Scientist: The target is a DUF4279 domain-containing protein from unclassified Candidatus Rokubacteria.

Target sequence: MERYTLDLLIDHPDMSPDTITRRLGLAPQYSWARGEPRRTPAGTRLGGVRRETMWRHVIRKKGRRNFFGGLREFVTRLRRKRDFLAQLTSGGGRVTLIVNLPGDVNMGDVLEPQTLRLLSELGMELGVEVFPKMR

Starting minibinder: SIEWWEELMDPVVVAYQNAGKSEEALKDYKRAVKKLKRNLPKLDPNSYHGKQILKEYGPFIKKALKV

Modelled complex:
């Protein structure tokens, strides 16, 4: 069972998800291109077309629970892609990193100023989300 | 993760699209809607994933709430 996950999410008005994959060197778990018919991840049609590109890469963490440490490790690797990330945001895109936590345990961590500066440098938004079990 | 919500919503969409075809299909829709209603208070409309779910599935959620 994962202890937490990280989602790297990119929304962009028109850049193709294939370009994002190639430039980042990361395979998405789910993506769509602007203009593509809207579907659920299972393939069920929703009607209409996608109005922008979405790209989602998921990192599943099984080790220690220090999730901001894991986040810093990942974001540090992304520094090599600074120019591309800047291209994304200057082109109207959003780059968001979400820490997803289970809702059934006490979990916490400390976000260091150095990590905050790195996120800001790369133009990345940070979210923390807790997911309780479905009933 | 958002997959939790996607797994909840896909059956609602499928069942809605089939609900007029048979009594069995209507029962499936009512069952999916009951599960959705039970879990909907757990959705945070201010979170990134909550906003995404409402953007993608809002019309289906609104229809389900009338059942």
């Amino acid at each position: 069972m994962e202890r937490y996950t990280l989602d790297l999410l990119i929304d962009h008005p028109d850049m193709s998800p294939d370009t994002i994959t190639r430039r980042l060197g990361l395979a998405p778990q789910y993506s769509w291109a602007r203009g593509e018919p809207r579907r659920t991840p299972a393939g069920t049609r929703l009607g209409g077309v996608r109005r922008e590109t979405m790209w989602r890469h998921v990192i599943r963490k099984k080790g220690r629970r220090n999730f901001f440490g894991g986040l810093r490790e990942f974001v540090t690797r992304l520094r090599r892609k600074r120019d591309f990330l800047a291209q994304l945001t200057s082109g109207g895109g959003r780059v968001t990193l979400i820490v997803n936590l289970p809702g059934d345990v006490n979990m916490g961590d400390v976000l260091e100023p150095q990590t905050l500066r790195l996120l800001s440098e790369l133009g990345m938004e940070l979210g923390v989300e807790v997911f309780p079990k479905m009933r | 993760s958002i997959e939790w919500w996607e797994e909840l919503m896909d059956p609602v969409v499928v069942a809605y699209q089939n609900a007029g075809k048979s009594e069995e299909a209507l029962k499936d829709y009512k069952r999916a809607v009951k599960k959705l209603k039970r879990n909907l208070p757990k959705l945070d409309p201010n979170s990134y994933h909550g906003k995404q779910i409402l953007k993608e599935y809002g019309p289906f959620i609104k229809k389900a709430l009338k059942v």

All structures and binding effects here are computed and would need confirming by experiment.

Is the variant with binder Tyr57 to Trp, in helix 3, predicted to bind more strongly?

Colleague: No, it appears to bind more weakly. Tyr57 rests against the target's Thr40 and Leu46. The larger ring may not fit there, though the variant has no reliable bound structure to show it.

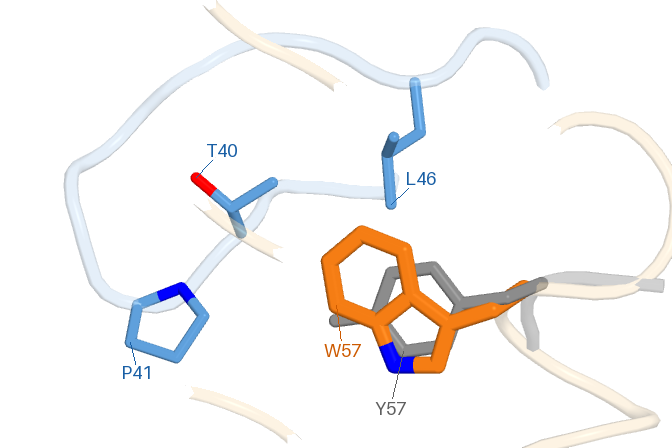
Binder Tyr57 to Trp near target Thr40, Pro41 and Leu46, with the old side chain gray, the new one orange and target residues blue. In every panel, a dashed line is a polar contact in that particular model; a bond that most other predictions lack is treated as absent in the text.

Scientist: If we swap in Ser47 to Glu and Tyr48 to Phe, where a loop enters helix 3, does the binder hold on differently?

Colleague: Yes, it loses much of its predicted hold, and its placement becomes uncertain. Tyr48 touches target Leu9, Thr96 and Ile98 and hydrogen-bonds to Asp11. Phe lacks the hydroxyl for that bond, while Glu47 puts an acid where serine meets target Glu129. Either could hurt.

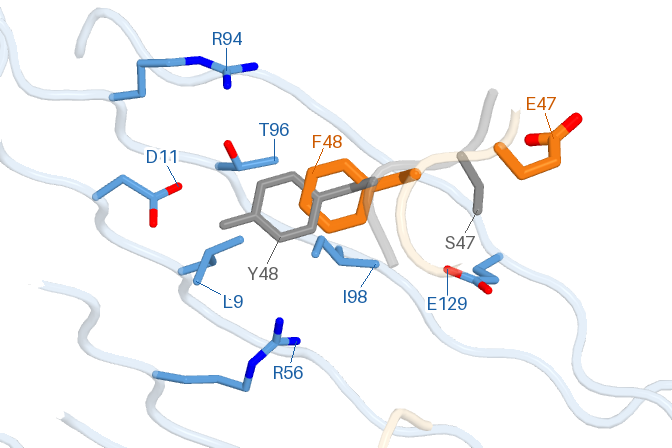
Binder Ser47 to Glu and Tyr48 to Phe near target Leu9, Asp11, Ile98 and Glu129.

Scientist: Up, down or flat: how does Gln17 to Lys, in the binder's helix 1, affect predicted binding?

Colleague: Flat. Lysine keeps glutamine's hydrogen bond to the backbone of target Arg45, so either donor seems to serve. An added contact with target Thr44 brings no evident gain, and Gln17 stays.

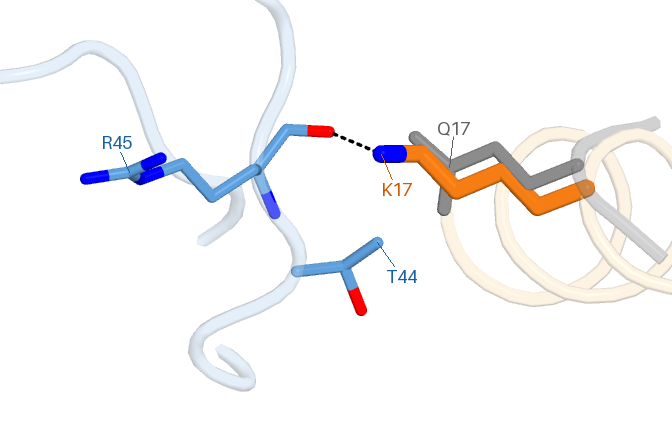
Binder Gln17 to Lys beside target Thr44 and Arg45.

Scientist: With Arg38 to Asp in helix 2 and Ser47 to Arg, does the binder still hold on as well?

Colleague: No, it is predicted to hold far less well, with no dependable placement. Binder Arg38 lies against target Arg135 and hydrogen-bonds to its backbone, which a short aspartate probably cannot do. Arg47 might also crowd target Glu129 despite their opposite charges.

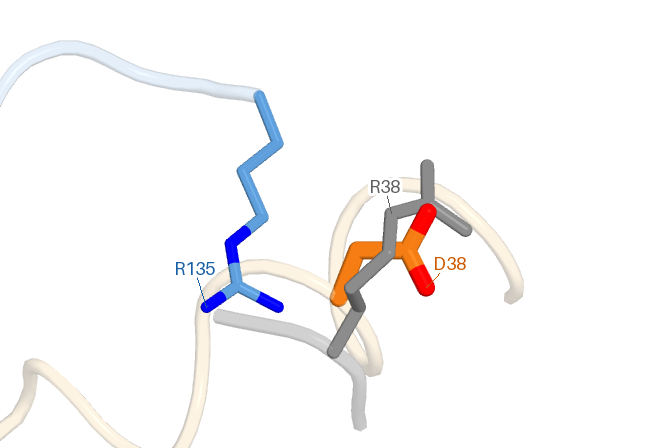
Binder Arg38 to Asp beside target Arg135.

Scientist: Do Asp10 to Glu in helix 1 and Asn39 to Trp in helix 2 make this a weaker binder?

Colleague: No, a stronger one by prediction, so this variant becomes the parent for subsequent mutations. The longer Glu10 keeps the hydrogen bonds to target Thr40 and Thr44 and also reaches Ala42. Trp39 gives up a bond to the backbone of target Arg135 but offers Met134 a broad nonpolar face. Either mutation could outweigh the packing lost at binder Trp4, Leu8 and Val13.

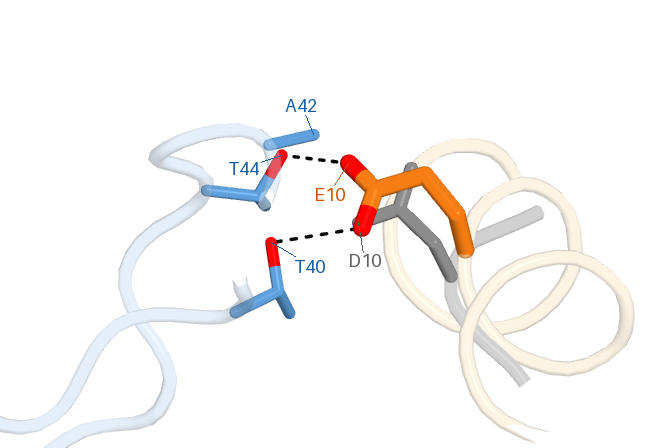
Binder Asp10 to Glu near target Thr40, Ala42 and Thr44.

Scientist: Is the variant with Glu3 to Phe, in the binder's opening loop, predicted to bind more strongly?

Colleague: Yes, it appears to, and it becomes the parent. A salt bridge to target Arg60 gives way to packing against Tyr30 and Pro41, both good partners for an aromatic ring. Binder Ile2 gains contacts with target Arg56 and Val58, and binder Trp4 with target Phe131. The added packing seems worth more than this bridge and the one binder Glu6 loses to target Arg56.

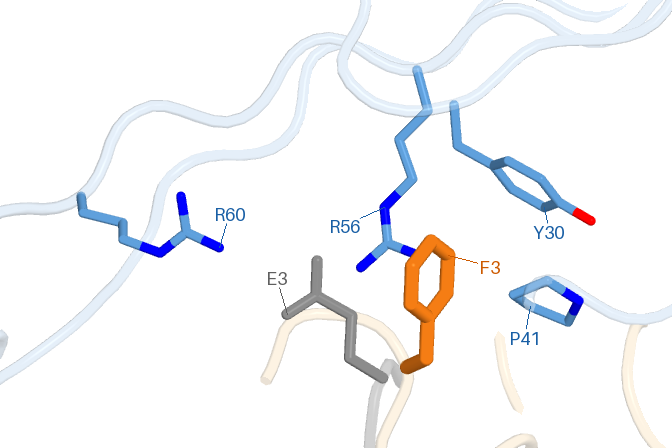
Binder Glu3 to Phe among target Tyr30, Pro41, Arg56 and Arg60.

Scientist: If we swap in Trp4 to Tyr, in helix 1, and Tyr57 to Met, does the binder's hold change?

Colleague: Yes, its predicted hold drops sharply. Trp4 touches target Phe131, Pro132 and Met134 and bonds to the Pro132 backbone, whereas Tyr4 makes no lasting contact. Met57 keeps target Leu46 but loses Thr40. Both losses may contribute.

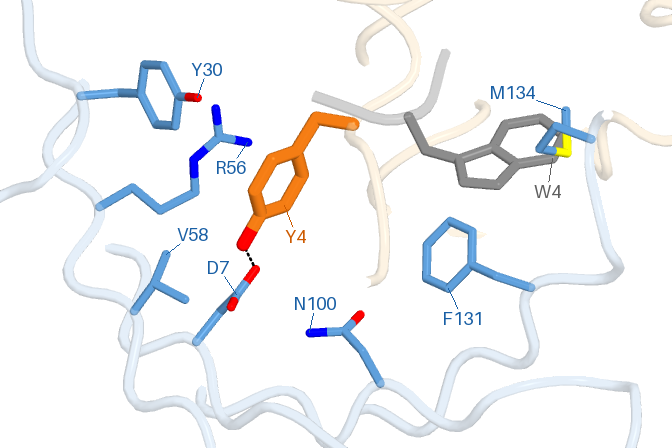
Binder Trp4 to Tyr with target residues including Phe131 and Met134.

Scientist: Up, down or flat: what does binder Tyr48 to His do?

Colleague: Far down, in the prediction. Histidine still touches target Leu9 and Ile98 and keeps the backbone bond to Glu129, but the hydrogen bond to Asp11 disappears. That suggests tyrosine's reach and hydroxyl matter, although binder Ile2 and Phe3 also lose contacts.

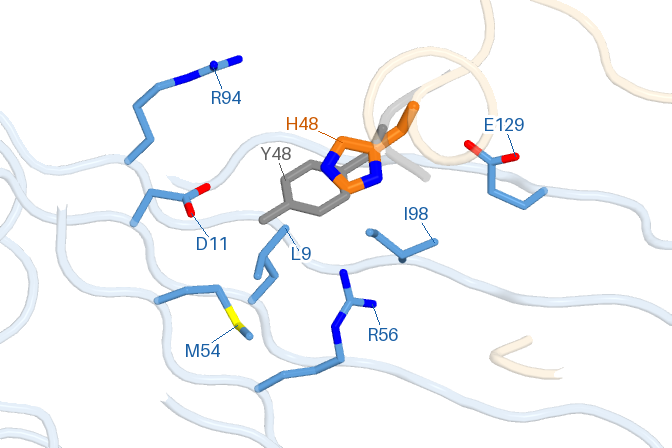
Binder Tyr48 to His near target Leu9, Asp11, Ile98 and Glu129.

Scientist: With Trp4 to Val and Val14 to Thr, both in helix 1, does the binder hold on as well as before?

Colleague: No, its computed hold is far weaker. Val4 seems too small to reach the target's Phe131 to Met134 stretch, losing tryptophan's contacts there. Thr14 sits against target Thr44, which valine only grazes, but that does not show it is harmless.

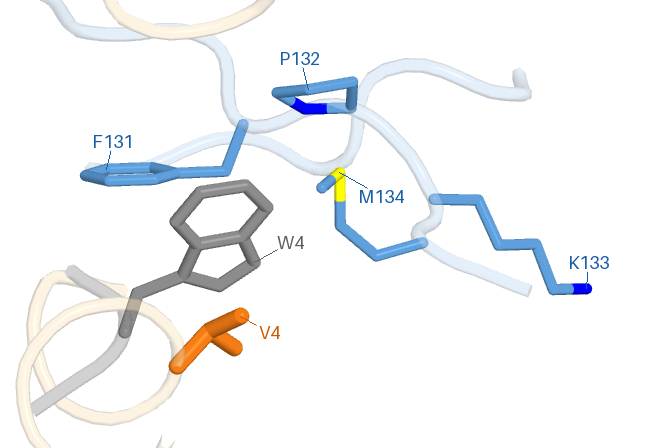
Binder Trp4 to Val near target Phe131, Pro132, Lys133 and Met134.

Scientist: Do Trp4 to Phe and Glu10 to Leu weaken the binder?

Colleague: Yes, predicted binding is much weaker, and the bound arrangement is uncertain. Phe lacks the ring NH that can bond to the backbone of target Pro132, and leucine's side chain cannot accept hydrogen bonds from Thr40 and Thr44. Their effects cannot be separated here.

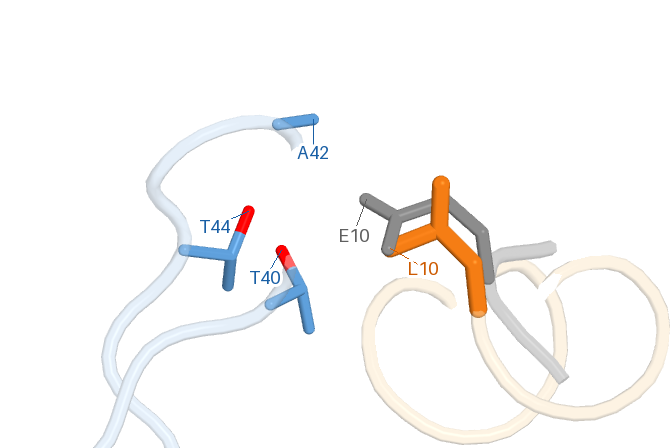
Binder Glu10 to Leu near target Thr40, Ala42 and Thr44.

Scientist: Is the variant with binder Glu56 to Tyr, in helix 3, predicted to bind more strongly?

Colleague: No, it appears far weaker, and no trustworthy complex emerges. Glu56 forms salt bridges with the target's Arg38 and Arg50. Neutral tyrosine cannot replace that charge pairing, which probably explains the drop.

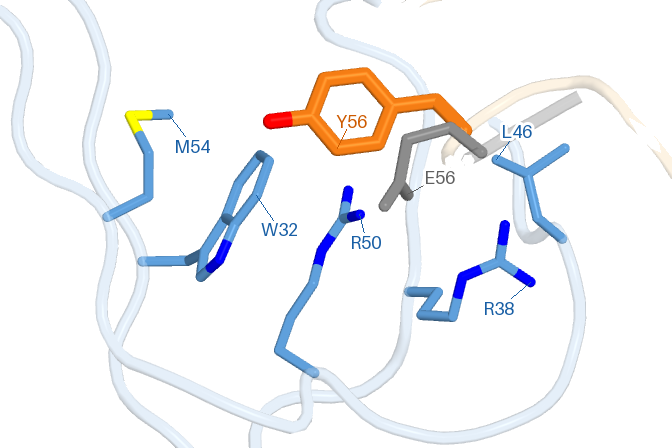
Binder Glu56 to Tyr near target Trp32, Arg38 and Arg50.

Scientist: If we swap in Leu8 to Tyr, in helix 1, does the binder hold on differently?

Colleague: Yes, it loses much of its modelled hold. Both side chains touch target Met134, but binder Trp4 loses target Pro132, and binder Lys35 loses Met134. A rigid, bulky ring may sit awkwardly here, though the contacts do not establish that.

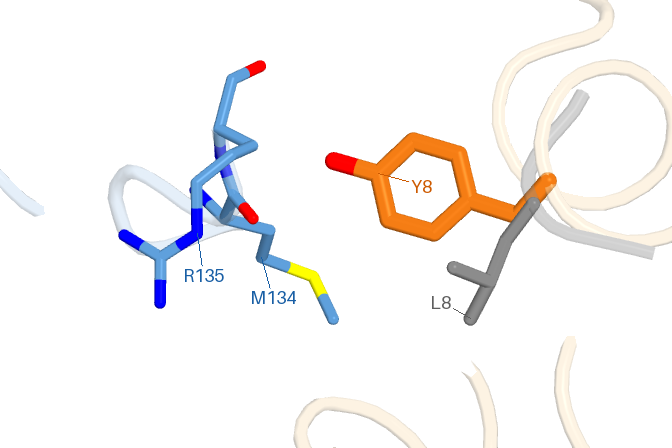
Binder Leu8 to Tyr beside target Met134 and Arg135.

Scientist: Up, down or flat for binder Leu8 to Met together with Gln52 to Arg in helix 3?

Colleague: Up, by prediction, and both mutations enter the parent. Met8 stays against target Met134, while binder Trp5 gains packing with target Phe131 and Met134, perhaps helped by methionine's flexibility. Gln52 only brushes target Asp11, and Arg52 lies near the target's similarly charged Arg56, which is no obvious advantage. Still, neither mutation can be credited alone. Binder Trp4 and Lys35 lose the same contacts as with Tyr8, so those losses alone cannot explain that earlier drop.

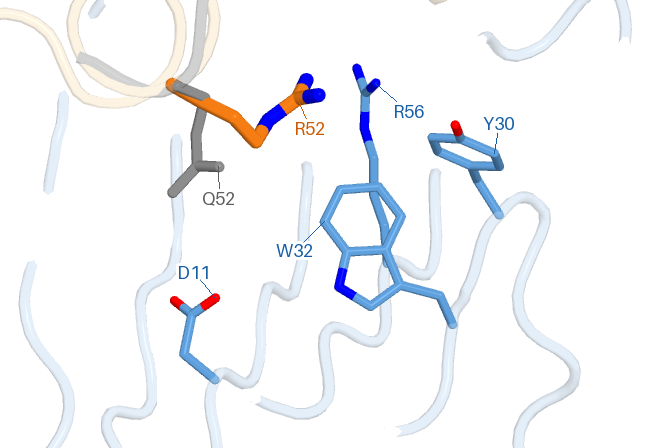
Binder Gln52 to Arg among target Asp11, Tyr30, Trp32 and Arg56.

Scientist: With His49 to Met, in helix 3, does the binder still hold on as well?

Colleague: No, it is expected to hold less well. Methionine preserves the backbone bond to target Glu129 and the contact with Phe131, but loses the hydrogen bond to Asp7 and the packing against Glu129. This partly polar site seems to prefer histidine's ring.

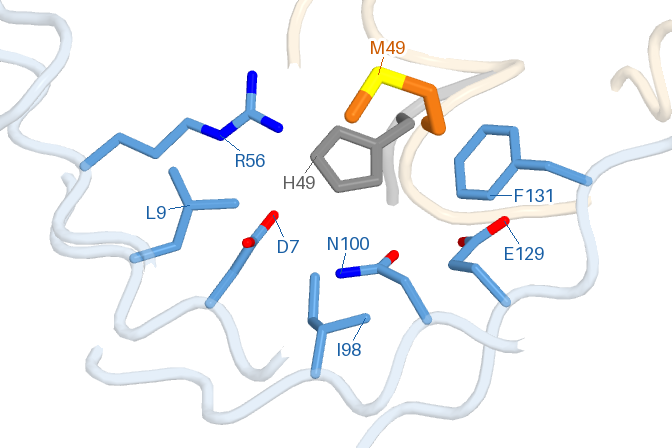
Binder His49 to Met near target Asp7, Asn100, Glu129 and Phe131.

Scientist: Do Glu10 to Leu and Gln17 to Glu make it a weaker binder?

Colleague: Yes, far weaker in the prediction, with no well-defined placement. Leu10 cannot hydrogen-bond to target Thr40 and Thr44 as glutamate does, and Glu17 lacks a donor for the backbone of target Arg45. Both plausibly loosen the grip on the same loop.

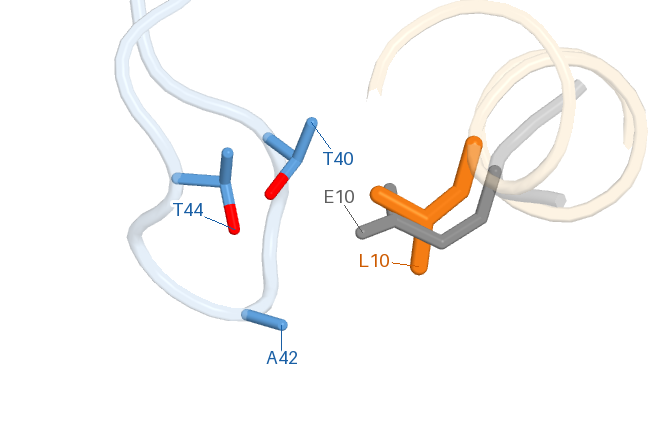
Binder Glu10 to Leu beside target Thr40, Ala42 and Thr44.

Scientist: On the current parent, is Glu56 to Tyr predicted to strengthen binding?

Colleague: No, it again appears far weaker. This time tyrosine settles against target Trp32 and keeps the backbone bond to target Arg38, but both salt bridges vanish. Neither the ring contact nor a new bridge from binder Lys55 to target Glu52 seems to compensate.

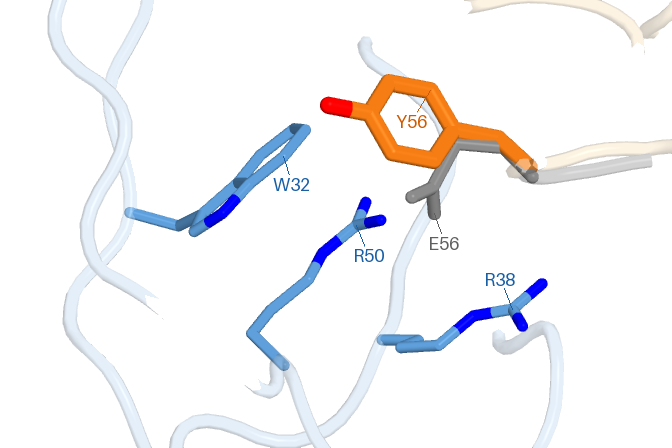
Binder Glu56 to Tyr beside target Trp32, Arg38 and Arg50.

Scientist: If we swap in Val14 to Ala, does the binder's hold change?

Colleague: Yes, the predicted hold falls steeply. Alanine loses valine's faint contact with target Thr44, and binder Ile2 loses packing against target Arg56, while other contacts form. These small shifts do not explain so large a drop.

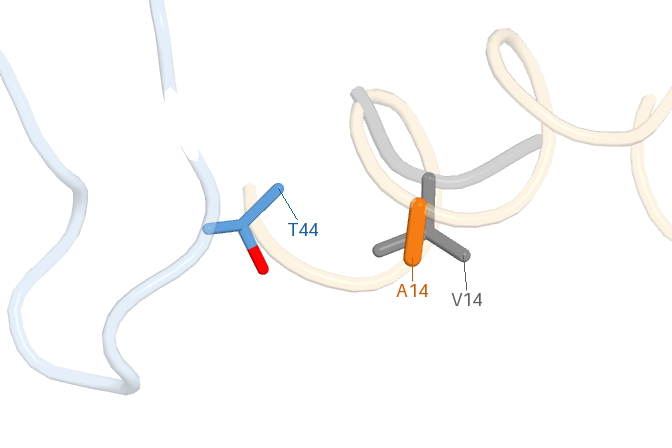
Binder Val14 to Ala beside target Thr44.

Scientist: Up, down or flat for binder Phe3 to Trp with Tyr48 to Ser?

Colleague: Far down, as computed, without a reliable bound structure. Serine is probably too short to cover target Leu9 and Ile98 or reach Asp11. Tryptophan may also fit less well than phenylalanine against target Tyr30 and Pro41.

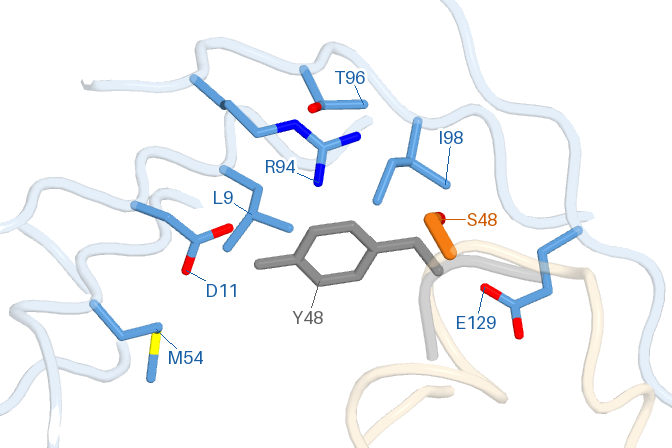
Binder Tyr48 to Ser near target Leu9, Asp11, Ile98 and Glu129.

Scientist: Which design comes out best overall?

Colleague: The one carrying Glu3 to Phe, Leu8 to Met, Asp10 to Glu, Asn39 to Trp and Gln52 to Arg. It is predicted to bind far better than the starting design, with a confidently modelled interface.

Final sequence: SIFWWEEMMEPVVVAYQNAGKSEEALKDYKRAVKKLKRWLPKLDPNSYHGKRILKEYGPFIKKALKV

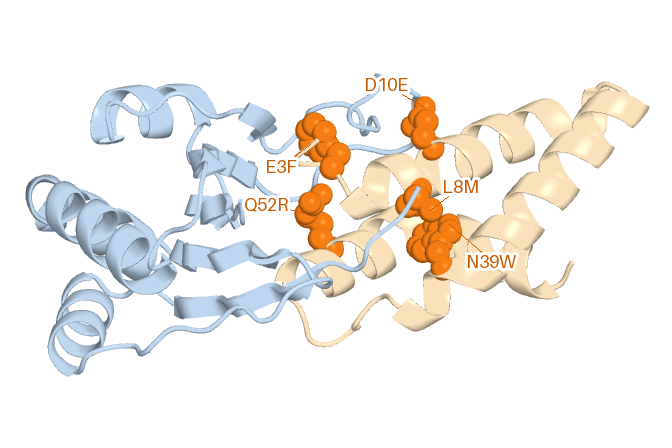
The final complex, with the target pale blue, the binder pale orange and side chains that differ from the start as orange spheres.

Scientist: What does this target want from a binder?

Colleague: The predictions favor specific polar partners along the binder's helix 3. Tyr48 covers target Leu9 and Ile98 while reaching Asp11, His49 bonds to target Asp7, and Glu56 pairs with target Arg38 and Arg50. Single mutations support each, as they do Phe3 against target Tyr30 and Pro41.

On evidence from paired mutations, they also favor a hydrogen-bond acceptor such as Glu at binder position 10, facing target Thr40 and Thr44, and nonpolar coverage of target Phe131 and Met134 by binder Trp4, Met8 and Trp39, joined by the unchanged Trp5.

In the binder, they argue against shortening Tyr48 or Val14, making position 49 nonpolar, trading Glu56's charge for a ring, and probably shrinking Trp4. Extra bulk is no general remedy, since Tyr8 and Trp57 both lower predicted binding.